Engineer: The starting design is a nanobody against 7,8-dihydroneopterin aldolase from Chloroflexota.

Target: MSDKIVITGLQFHMPIGVSAAEREVGQRLRVDMEVSLDLSRAGASDVLEDTVSYAELVDTVLAVAAEMQPRLVEHLAERLAEAILARFPVEQVWLRLLKTPPPLPAAIEAAGVEIVRNA

Nanobody: QVQLVESGGGLVQAGGSLKVSCAASGRTSSITMMAWFRQAPGKEREFVSGILGDWLTFYADSVKGRFTISRDNTKNTVSLQMDSLKPEDTAVYYCAARTKRRSSFSRPSNYDYWGQGTQVTVSS

Here is the predicted structure of the unmutated complex.
């Protein structure tokens, strides 16, 4: 059973959407993320270098958001997972990426994607 | 087996600009991140800037807004454009690459390959 570092409810605003008008306005997004790695070494040693900092995970998500103007949440989710897996010694990334609210005529609290990617 | 060679260092007046470049050769497809570090006399090597893949960039606070890291289409050369240079930027600049994933990118020990360095001197 894999241990996880958990981030819940990371919110930010960024250019995203199929149309140029949507990207100009931007969308509020929420990321929930779990990254899997063995935490027992850090648990025993109390040494930061033996784990992955959730602050650095957050910084990476925000760096990706600052560098991109994607059309699709699927593409953004893929890039987020790619960046996390490339930077950190983690086995798996689960993430849920939601527009909150989505730009629809219906009253929906959130809509988006959930993906799992392995190292 | 990755070899890194820096170029482009030199002497420049304060307020000026300089570009340093790093050419990578060997098994470059295994590189996940490339970075620039610098070391002034009597100081420890410190992180300056890094690029994950060919697009996601990071900067030390002391250089943010003045320095720009980039990687070319071939992903074999990484450049650091340094604008608004200050005497405090005087150092040997080292190119570094890692093939293993590590939590921190600002620690020199997390990089597997290093160039020999190029001197940047900013006169007041």
């Amino acid at each position: 059973m894999s241990d996880k570092i958990v981030i819940t409810g990371l919110q930010f605003h960024m250019p995203i959407g199929v149309s140029a008008a949507e990207r100009e306005v931007g969308q509020r997004l929420r990321v929930d993320m779990e990254v899997s790695l063995d935490l027992s070494r850090a648990g025993a040693s109390d040494v930061l270098e033996d784990t992955v900092s959730y602050a650095e995970l957050v910084d990476t998500v925000l760096a990706v958001a600052a560098e991109m103007q994607p059309r699709l949440v699927e593409h953004l989710a893929e890039r987020l997972a790619e960046a996390i897996l490339a930077r950190f010694p983690v086995e798996q990334v689960w993430l849920r990426l939601l527009k909150t609210p989505p730009p629809l005529p219906a009253a929906i609290e959130a809509a988006g994607v959930e993906i799992v990617r392995n190292a | 087996q990755v070899q890194l060679v820096e170029s482009g260092g030199g002497l420049v007046q304060a307020g000026g600009s300089l570009k340093v470049s790093c050419a990578a050769s060997g098994r470059t497809s295994s590189i996940t991140m490339m970075a620039w570090f610098r070391q002034a006399p009597g100081k420890e090597r410190e992180f300056v800037s890094g690029i994950l893949g060919d697009w996601l960039t990071f900067y030390a606070d002391s250089v943010k807004g003045r320095f720009t890291i980039s990687r070319d289409n071939t992903k074999n050369t990484v450049s650091l454009q340094m604008d608004s240079l200050k005497p405090e930027d005087t150092a040997v600049y080292y190119c570094a690459a890692r093939t293993k994933r590590r939590s921190s990118f600002s620690r020199p020990s997390n990089y597997d390959y290093w160039g020999q360095g190029t001197q940047v001197t900013v006169s007041s």

How does it sit?

Analyst: Its CDR2 lies across two target helices, one carrying Ala63, Val64 and Glu67, the other Ala83, Ala86 and Arg87. CDR3 reaches Arg87, the loop after it and the acidic Glu49 and Glu56. Numbering is sequential along each chain, without an antibody scheme. All structures and binding effects here are computed, with nothing measured.

Engineer: The first candidate is Trp55→Arg/Arg98→Ser. The binder's Trp55 packs on target Val64, Glu67, Met68 and Arg79, and its Arg98 hydrogen-bonds to the target's Arg87 backbone.

Analyst: That is a predicted loss, with no reliable placement. Losing the broad ring or the hydrogen bond could be responsible. The start remains our reference, the best so far.

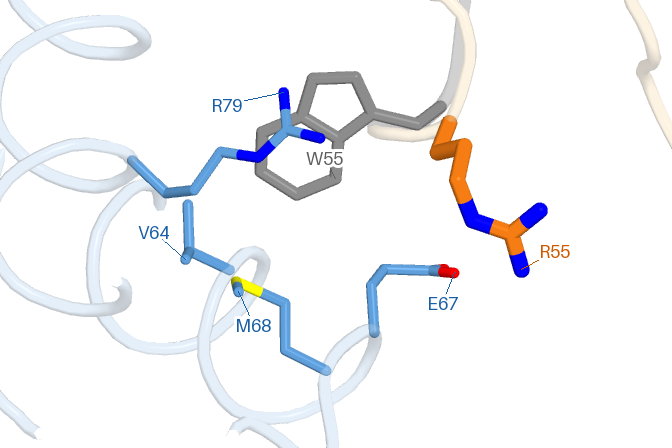
Trp55→Arg overlaid on the reference pose near Val64, Glu67, Met68 and Arg79, with the old side chain gray, the new orange and target residues blue. Each close-up shows one of several predicted models, with close polar atoms joined by dashes; the description keeps to bonds found in a majority of the models.

Engineer: What about Gly53→Leu/Phe105→Tyr? Gly53 has no steady contact, and Phe105 rests on target Arg87.

Analyst: Predicted affinity rises sharply, making this the reference. Leu53 packs on target Glu82 and Ala86, while Tyr105 keeps Arg87 and hydrogen-bonds to Asp59. Filling empty space and adding a hydroxyl may both help.

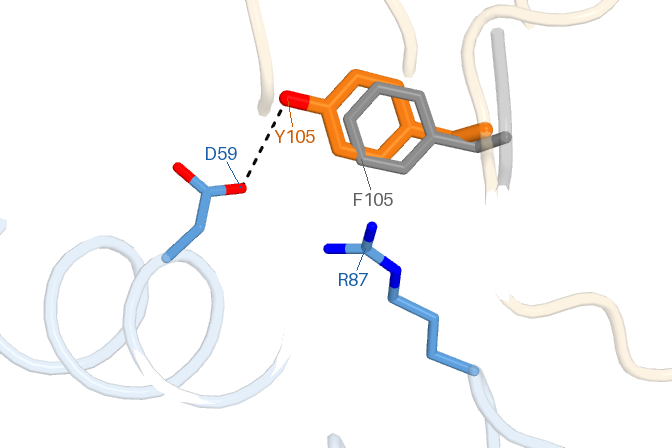
Phe105→Tyr beside target Asp59 and Arg87.

Engineer: Next is Leu56→Ile/Phe58→Met/Arg102→Glu. Leu56 covers target Ala63 and Val64, Phe58 touches Ala63, and Arg102 bonds backbone to backbone with Arg87.

Analyst: It is predicted to bind much worse, and its pose is uncertain. Reshaping the hydrophobic pair may spoil their fit, though the charge reversal could also matter.

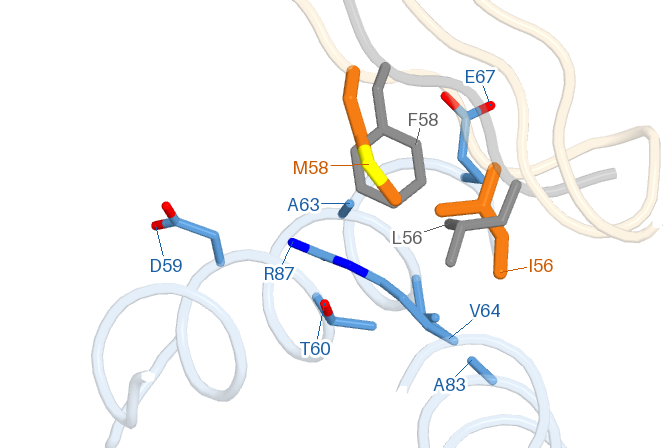
Leu56→Ile/Phe58→Met near target Ala63 and Val64.

Engineer: And Leu52→Ile/Leu53→Phe/Arg98→Tyr? The leucines cover target Glu82, Ala83, Ala86 and Arg87, and Arg98 bonds to Arg87's backbone.

Analyst: The predicted loss is large, with no dependable pose. Small alanines let the binder approach this helix closely, perhaps leaving little room for different branching or a ring.

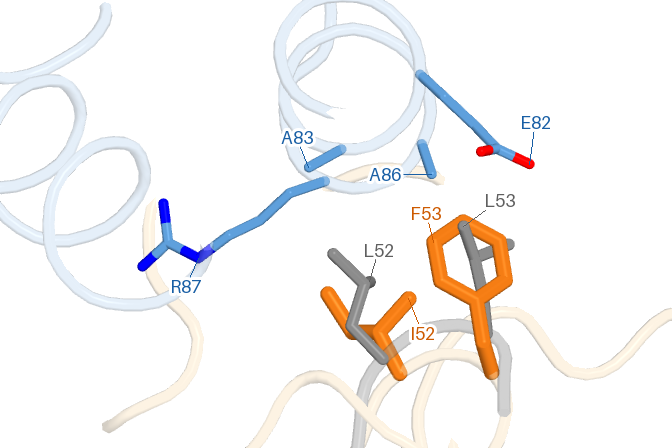
Leu52→Ile/Leu53→Phe against target Glu82, Ala83, Ala86 and Arg87.

Engineer: Take Leu56→Gly/Phe58→Gly/Ser103→Gly. The first two cover target Ala63, while Ser103 hydrogen-bonds to Glu56 and Arg87 and touches Phe88.

Analyst: This is predicted to weaken binding greatly, leaving the placement unresolved. Glycines probably strip away packing and loosen both loops.

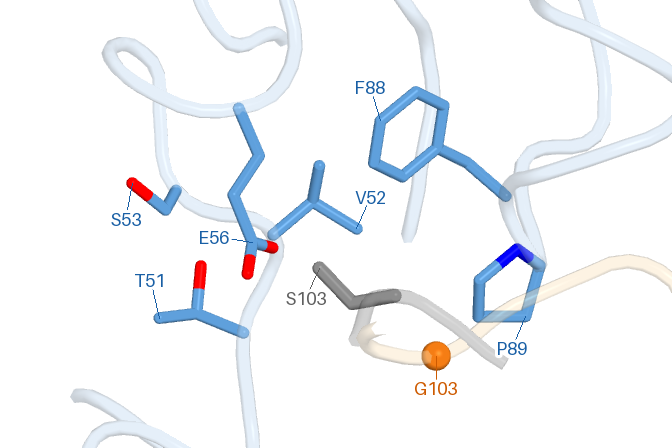
Ser103→Gly overlaid on the reference pose near target Glu56 and Phe88.

Engineer: How about Arg101→Trp/Ser104→Asp? Arg101 hydrogen-bonds to the backbone of target Leu85, Phe88 and Val90, while Ser104 grazes Glu56 and Arg87.

Analyst: Predicted affinity falls steeply, and no convincing pose emerges. Tryptophan may be too bulky, or aspartate may be repelled by target Glu56.

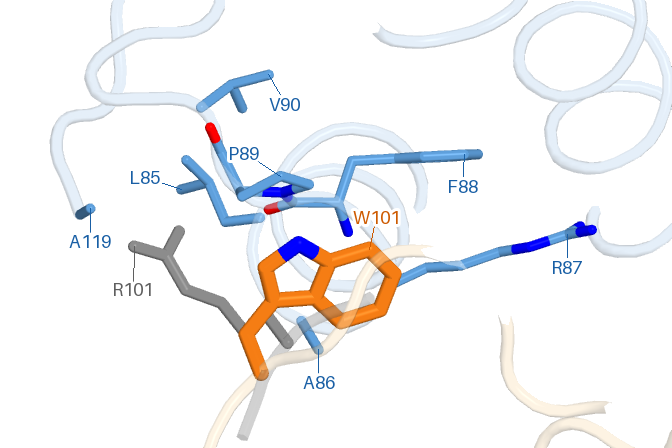
Arg101→Trp beside target Leu85, Phe88 and Val90.

Engineer: Then Leu52→Phe/Arg101→Lys. Leu52 packs on target Ala83, Ala86 and Arg87, and Arg101 has those backbone bonds.

Analyst: It is predicted to bind far worse. Phe52 loses target Ala83, Lys101 keeps only the hydrogen bond to Leu85, and the binder's Arg102 loses its bond to Arg87. The ring may sit poorly, but the substitutions aren't separated.

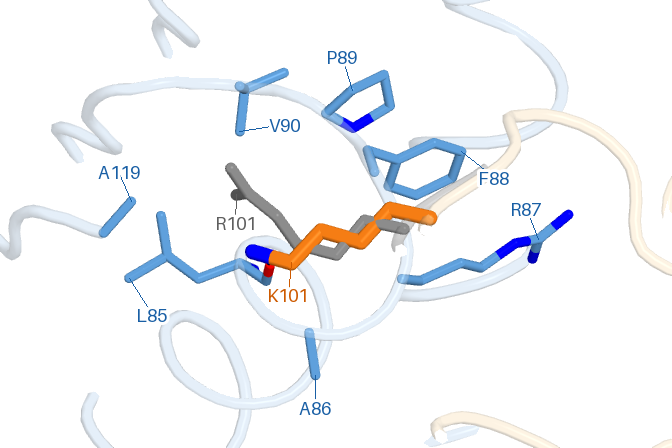
Arg101→Lys near target Leu85, Phe88 and Val90.

Engineer: What of Arg101→Asp/Ser103→Asn? Arg101 grips the target backbone around Phe88, and Ser103 bonds to Glu56 and Arg87.

Analyst: A predicted gain, so both carry forward. Asp101 bonds backbone to backbone with target Arg87, replacing the binder's Arg102, while Asn103 only brushes it. The binder's Lys100 now bonds to target Leu85, and its Thr32 to Ala86. The loop seems to rearrange, with neighbours taking over contacts.

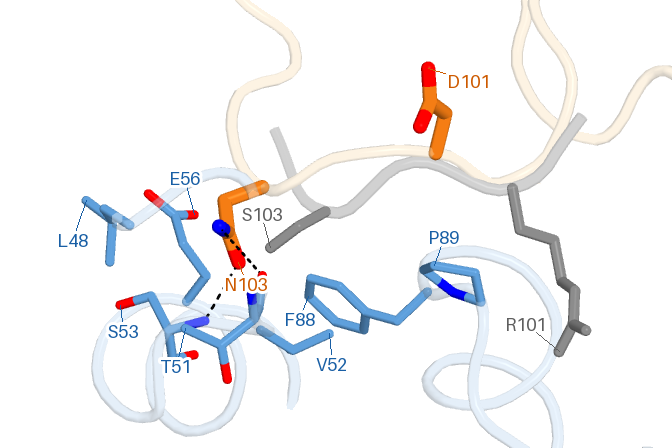
Arg101→Asp/Ser103→Asn near target Glu56, Phe88 and Pro89.

Engineer: Consider Leu53→Gly/Asn103→Ser/Tyr105→Phe. Leu53 lies on target Glu82 and Ala86, Asn103 skims Arg87, and Tyr105 packs on it.

Analyst: These reversions bring a large predicted loss and an unreliable pose. Lost leucine packing is one plausible cause.

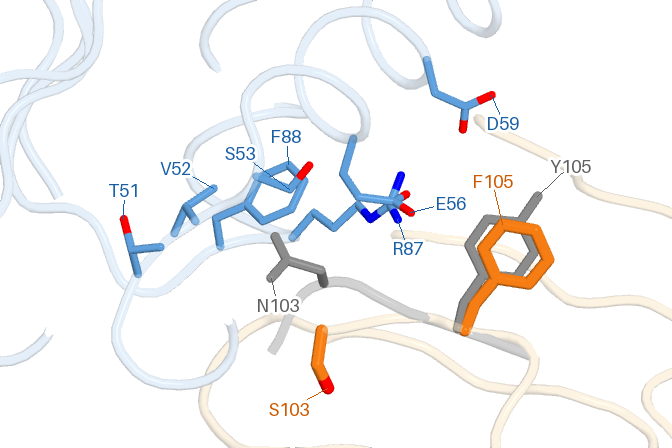
Asn103→Ser/Tyr105→Phe overlaid on the reference pose near target Glu56, Asp59 and Arg87.

Engineer: And Leu53→Gly/Arg98→Ser? Leu53 covers the same spot, while Arg98 now hardly reaches target Arg87.

Analyst: Predicted affinity drops heavily, without a settled pose. Since Arg98 makes so little contact, suspicion falls on removing Leu53, though that isn't isolated.

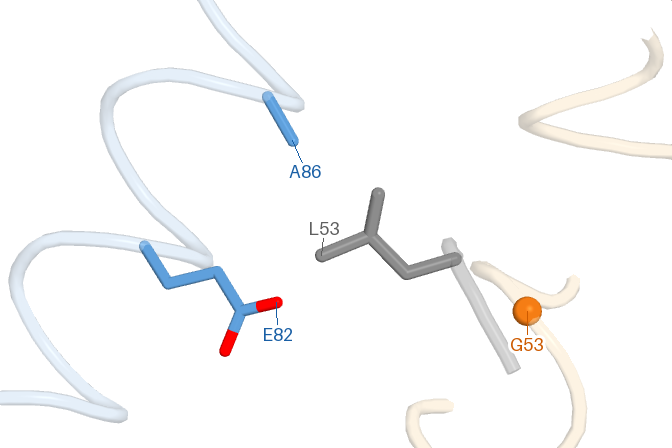
Leu53→Gly beside target Glu82 and Ala86.

Engineer: Next comes Thr32→Pro/Phe58→Tyr/Arg102→Pro. Thr32 bonds to and packs on target Ala86, Phe58 touches Ala63, and Arg102 grazes Phe88 and Pro89.

Analyst: This is predicted to strengthen binding and becomes the reference. Pro32 keeps the packing without the hydrogen bond, Tyr58 stays on target Ala63, and Pro102 gains Val52 and Pro89. The binder's Trp55 loses target Met68, and its Tyr105 eases off Arg87. Prolines may compensate by stiffening the loops and fitting nonpolar surface.

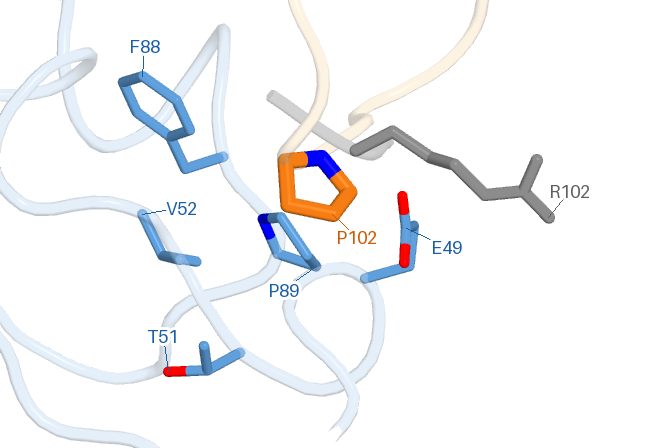
Arg102→Pro near target Val52, Phe88 and Pro89.

Engineer: How does Leu52→Phe/Asn103→Tyr/Tyr105→Ile fare? Leu52 sits on target Ala83, Ala86 and Arg87, Asn103's backbone bonds to Arg87, and Tyr105 brushes Asp59 and Arg87.

Analyst: Much worse in predicted binding, with no trustworthy placement. Phe52 again accompanies a loss, suggesting crowding, although the others may contribute.

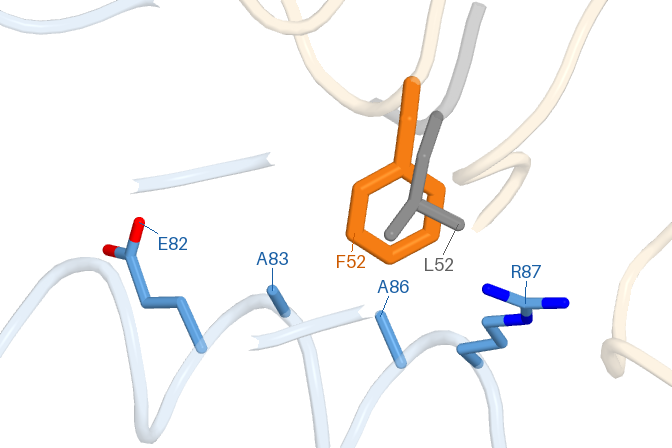
Leu52→Phe against target Ala83, Ala86 and Arg87.

Engineer: What about Thr57→Gly/Asn103→Ser? Thr57 hydrogen-bonds to target Glu67 through both backbone and side chain, and Asn103 has its bond to Arg87.

Analyst: Predicted affinity falls. Ser103 retains that bond, but Gly57 scarcely meets Glu67, so the lost threonine bonds are the likelier cause.

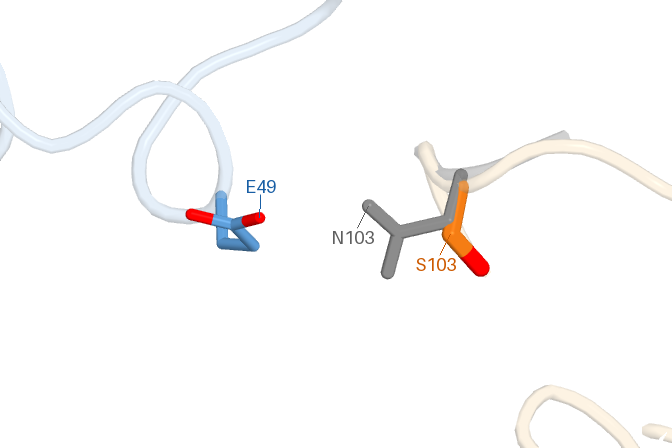
Asn103→Ser with target Glu49.

Engineer: Then Leu56→Tyr/Ser104→Arg. Leu56 packs on target Ala63, Val64 and Glu67, while Ser104 lies at the edge of Glu56 and Arg87.

Analyst: That gives a large predicted loss and a doubtful pose. Tyrosine may overfill the leucine's space, or arginine may repel target Arg87.

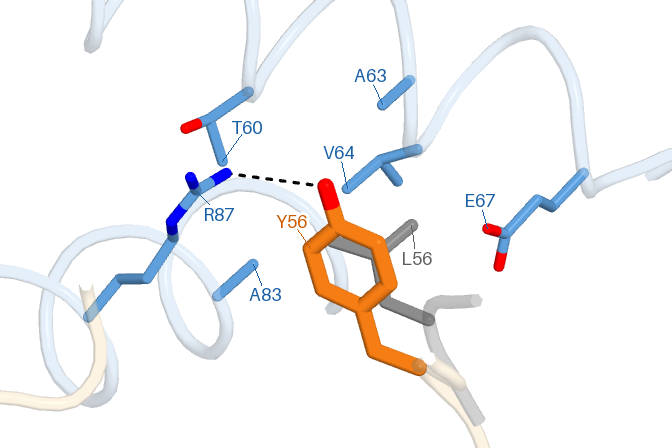
Leu56→Tyr near target Ala63, Val64 and Glu67.

Engineer: And Thr57→Gly/Pro102→Arg/Asn103→Ser? Thr57 holds target Glu67, Pro102 packs on Val52 and Pro89, and Asn103 bonds to Arg87.

Analyst: It is predicted to weaken binding severely. Gly57 and Arg102 make little contact, and the binder's Lys100 and Trp55 lose bonds to target Leu85 and Glu82. New hydrogen bonds from Ser103 and Tyr58 don't compensate. The loss exceeds that of Thr57→Gly/Asn103→Ser alone, suggesting that Pro102 supports the loop's fit.

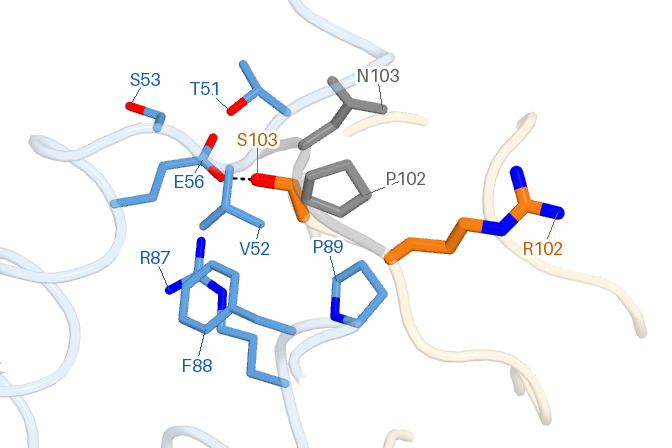
Pro102→Arg/Asn103→Ser near target Val52, Glu56, Arg87 and Pro89.

Engineer: Take Tyr58→His/Pro102→Glu/Asn103→Tyr. Tyr58 rests on target Ala63, Pro102 on Val52 and Pro89, and Asn103 bonds to Arg87.

Analyst: Predicted affinity falls a long way. Tyr103 gains target Leu48, Glu56 and Phe88, but His58 and Glu102 make only glancing contact, and the same Lys100 and Trp55 bonds vanish. Removing the proline may again unsettle the loop.

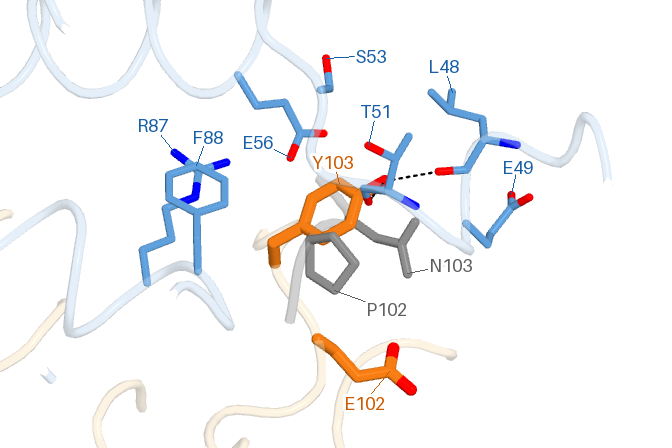
Pro102→Glu/Asn103→Tyr near target Leu48, Glu56 and Phe88.

Engineer: What does Asp101→Arg do? Asp101 bonds backbone to backbone with target Arg87.

Analyst: It yields a predicted gain and is carried forward. Arg101 keeps that bond, and the binder's Tyr105 packs on Arg87 again. Positive charge may suit this largely acidic target, but no new side-chain contact from Arg101 explains the gain.

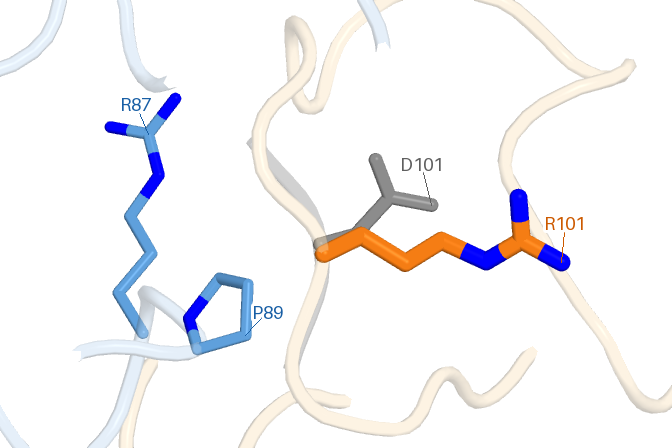
Asp101→Arg beside target Arg87 and Pro89.

Engineer: And Leu52→Tyr? Leu52 still packs on target Ala83, Ala86 and Arg87.

Analyst: It is predicted to bind far worse, with no credible pose. This substitution stands alone, and it agrees with the phenylalanine candidates: a ring probably doesn't fit against this helix.

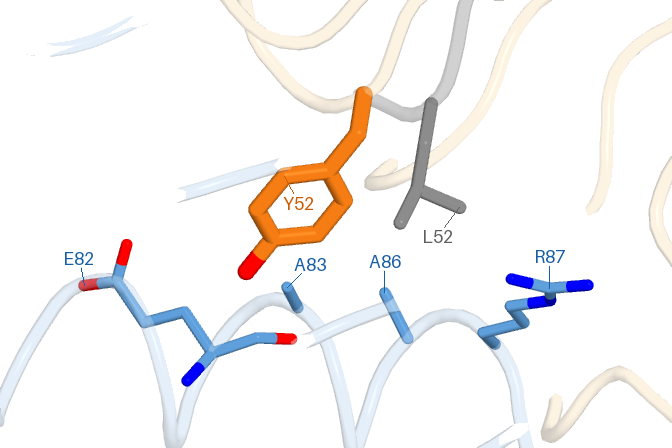
Leu52→Tyr against target Ala83, Ala86 and Arg87.

Engineer: Which design comes out best, and what does the target want?

Analyst: The Asp101→Arg candidate, predicted to bind far better than the start, with a confidently modelled interface. Its net substitutions are Thr32→Pro/Gly53→Leu/Phe58→Tyr/Arg102→Pro/Ser103→Asn/Phe105→Tyr.

Final design: QVQLVESGGGLVQAGGSLKVSCAASGRTSSIPMMAWFRQAPGKEREFVSGILLDWLTYYADSVKGRFTISRDNTKNTVSLQMDSLKPEDTAVYYCAARTKRPNSYSRPSNYDYWGQGTQVTVSS

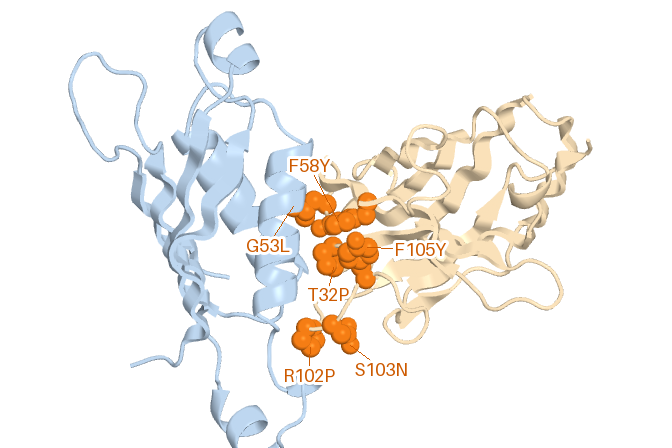
The final complex, target pale blue and binder pale orange, with side chains that differ from the start as orange spheres.

Analyst: The predictions favor close hydrophobic packing on both target helices: the binder's Leu52 and Leu53 around target Ala86, Trp55 reaching from Val64 to Ala83, and Leu56 and an aromatic residue at 58 over Ala63. They favor a hydrogen-bonding threonine at 57 for target Glu67. In CDR3 they favor Lys100 bonding to the target's Leu85 backbone, arginine over aspartate at 101, and a compact proline at 102 against target Val52 and Pro89.

They argue most clearly against a ring at binder position 52. Since most substitutions come in groups, the evidence is less direct for avoiding glycine at 53 or 57, reshaping Leu56, or placing a charge at 102 or 104.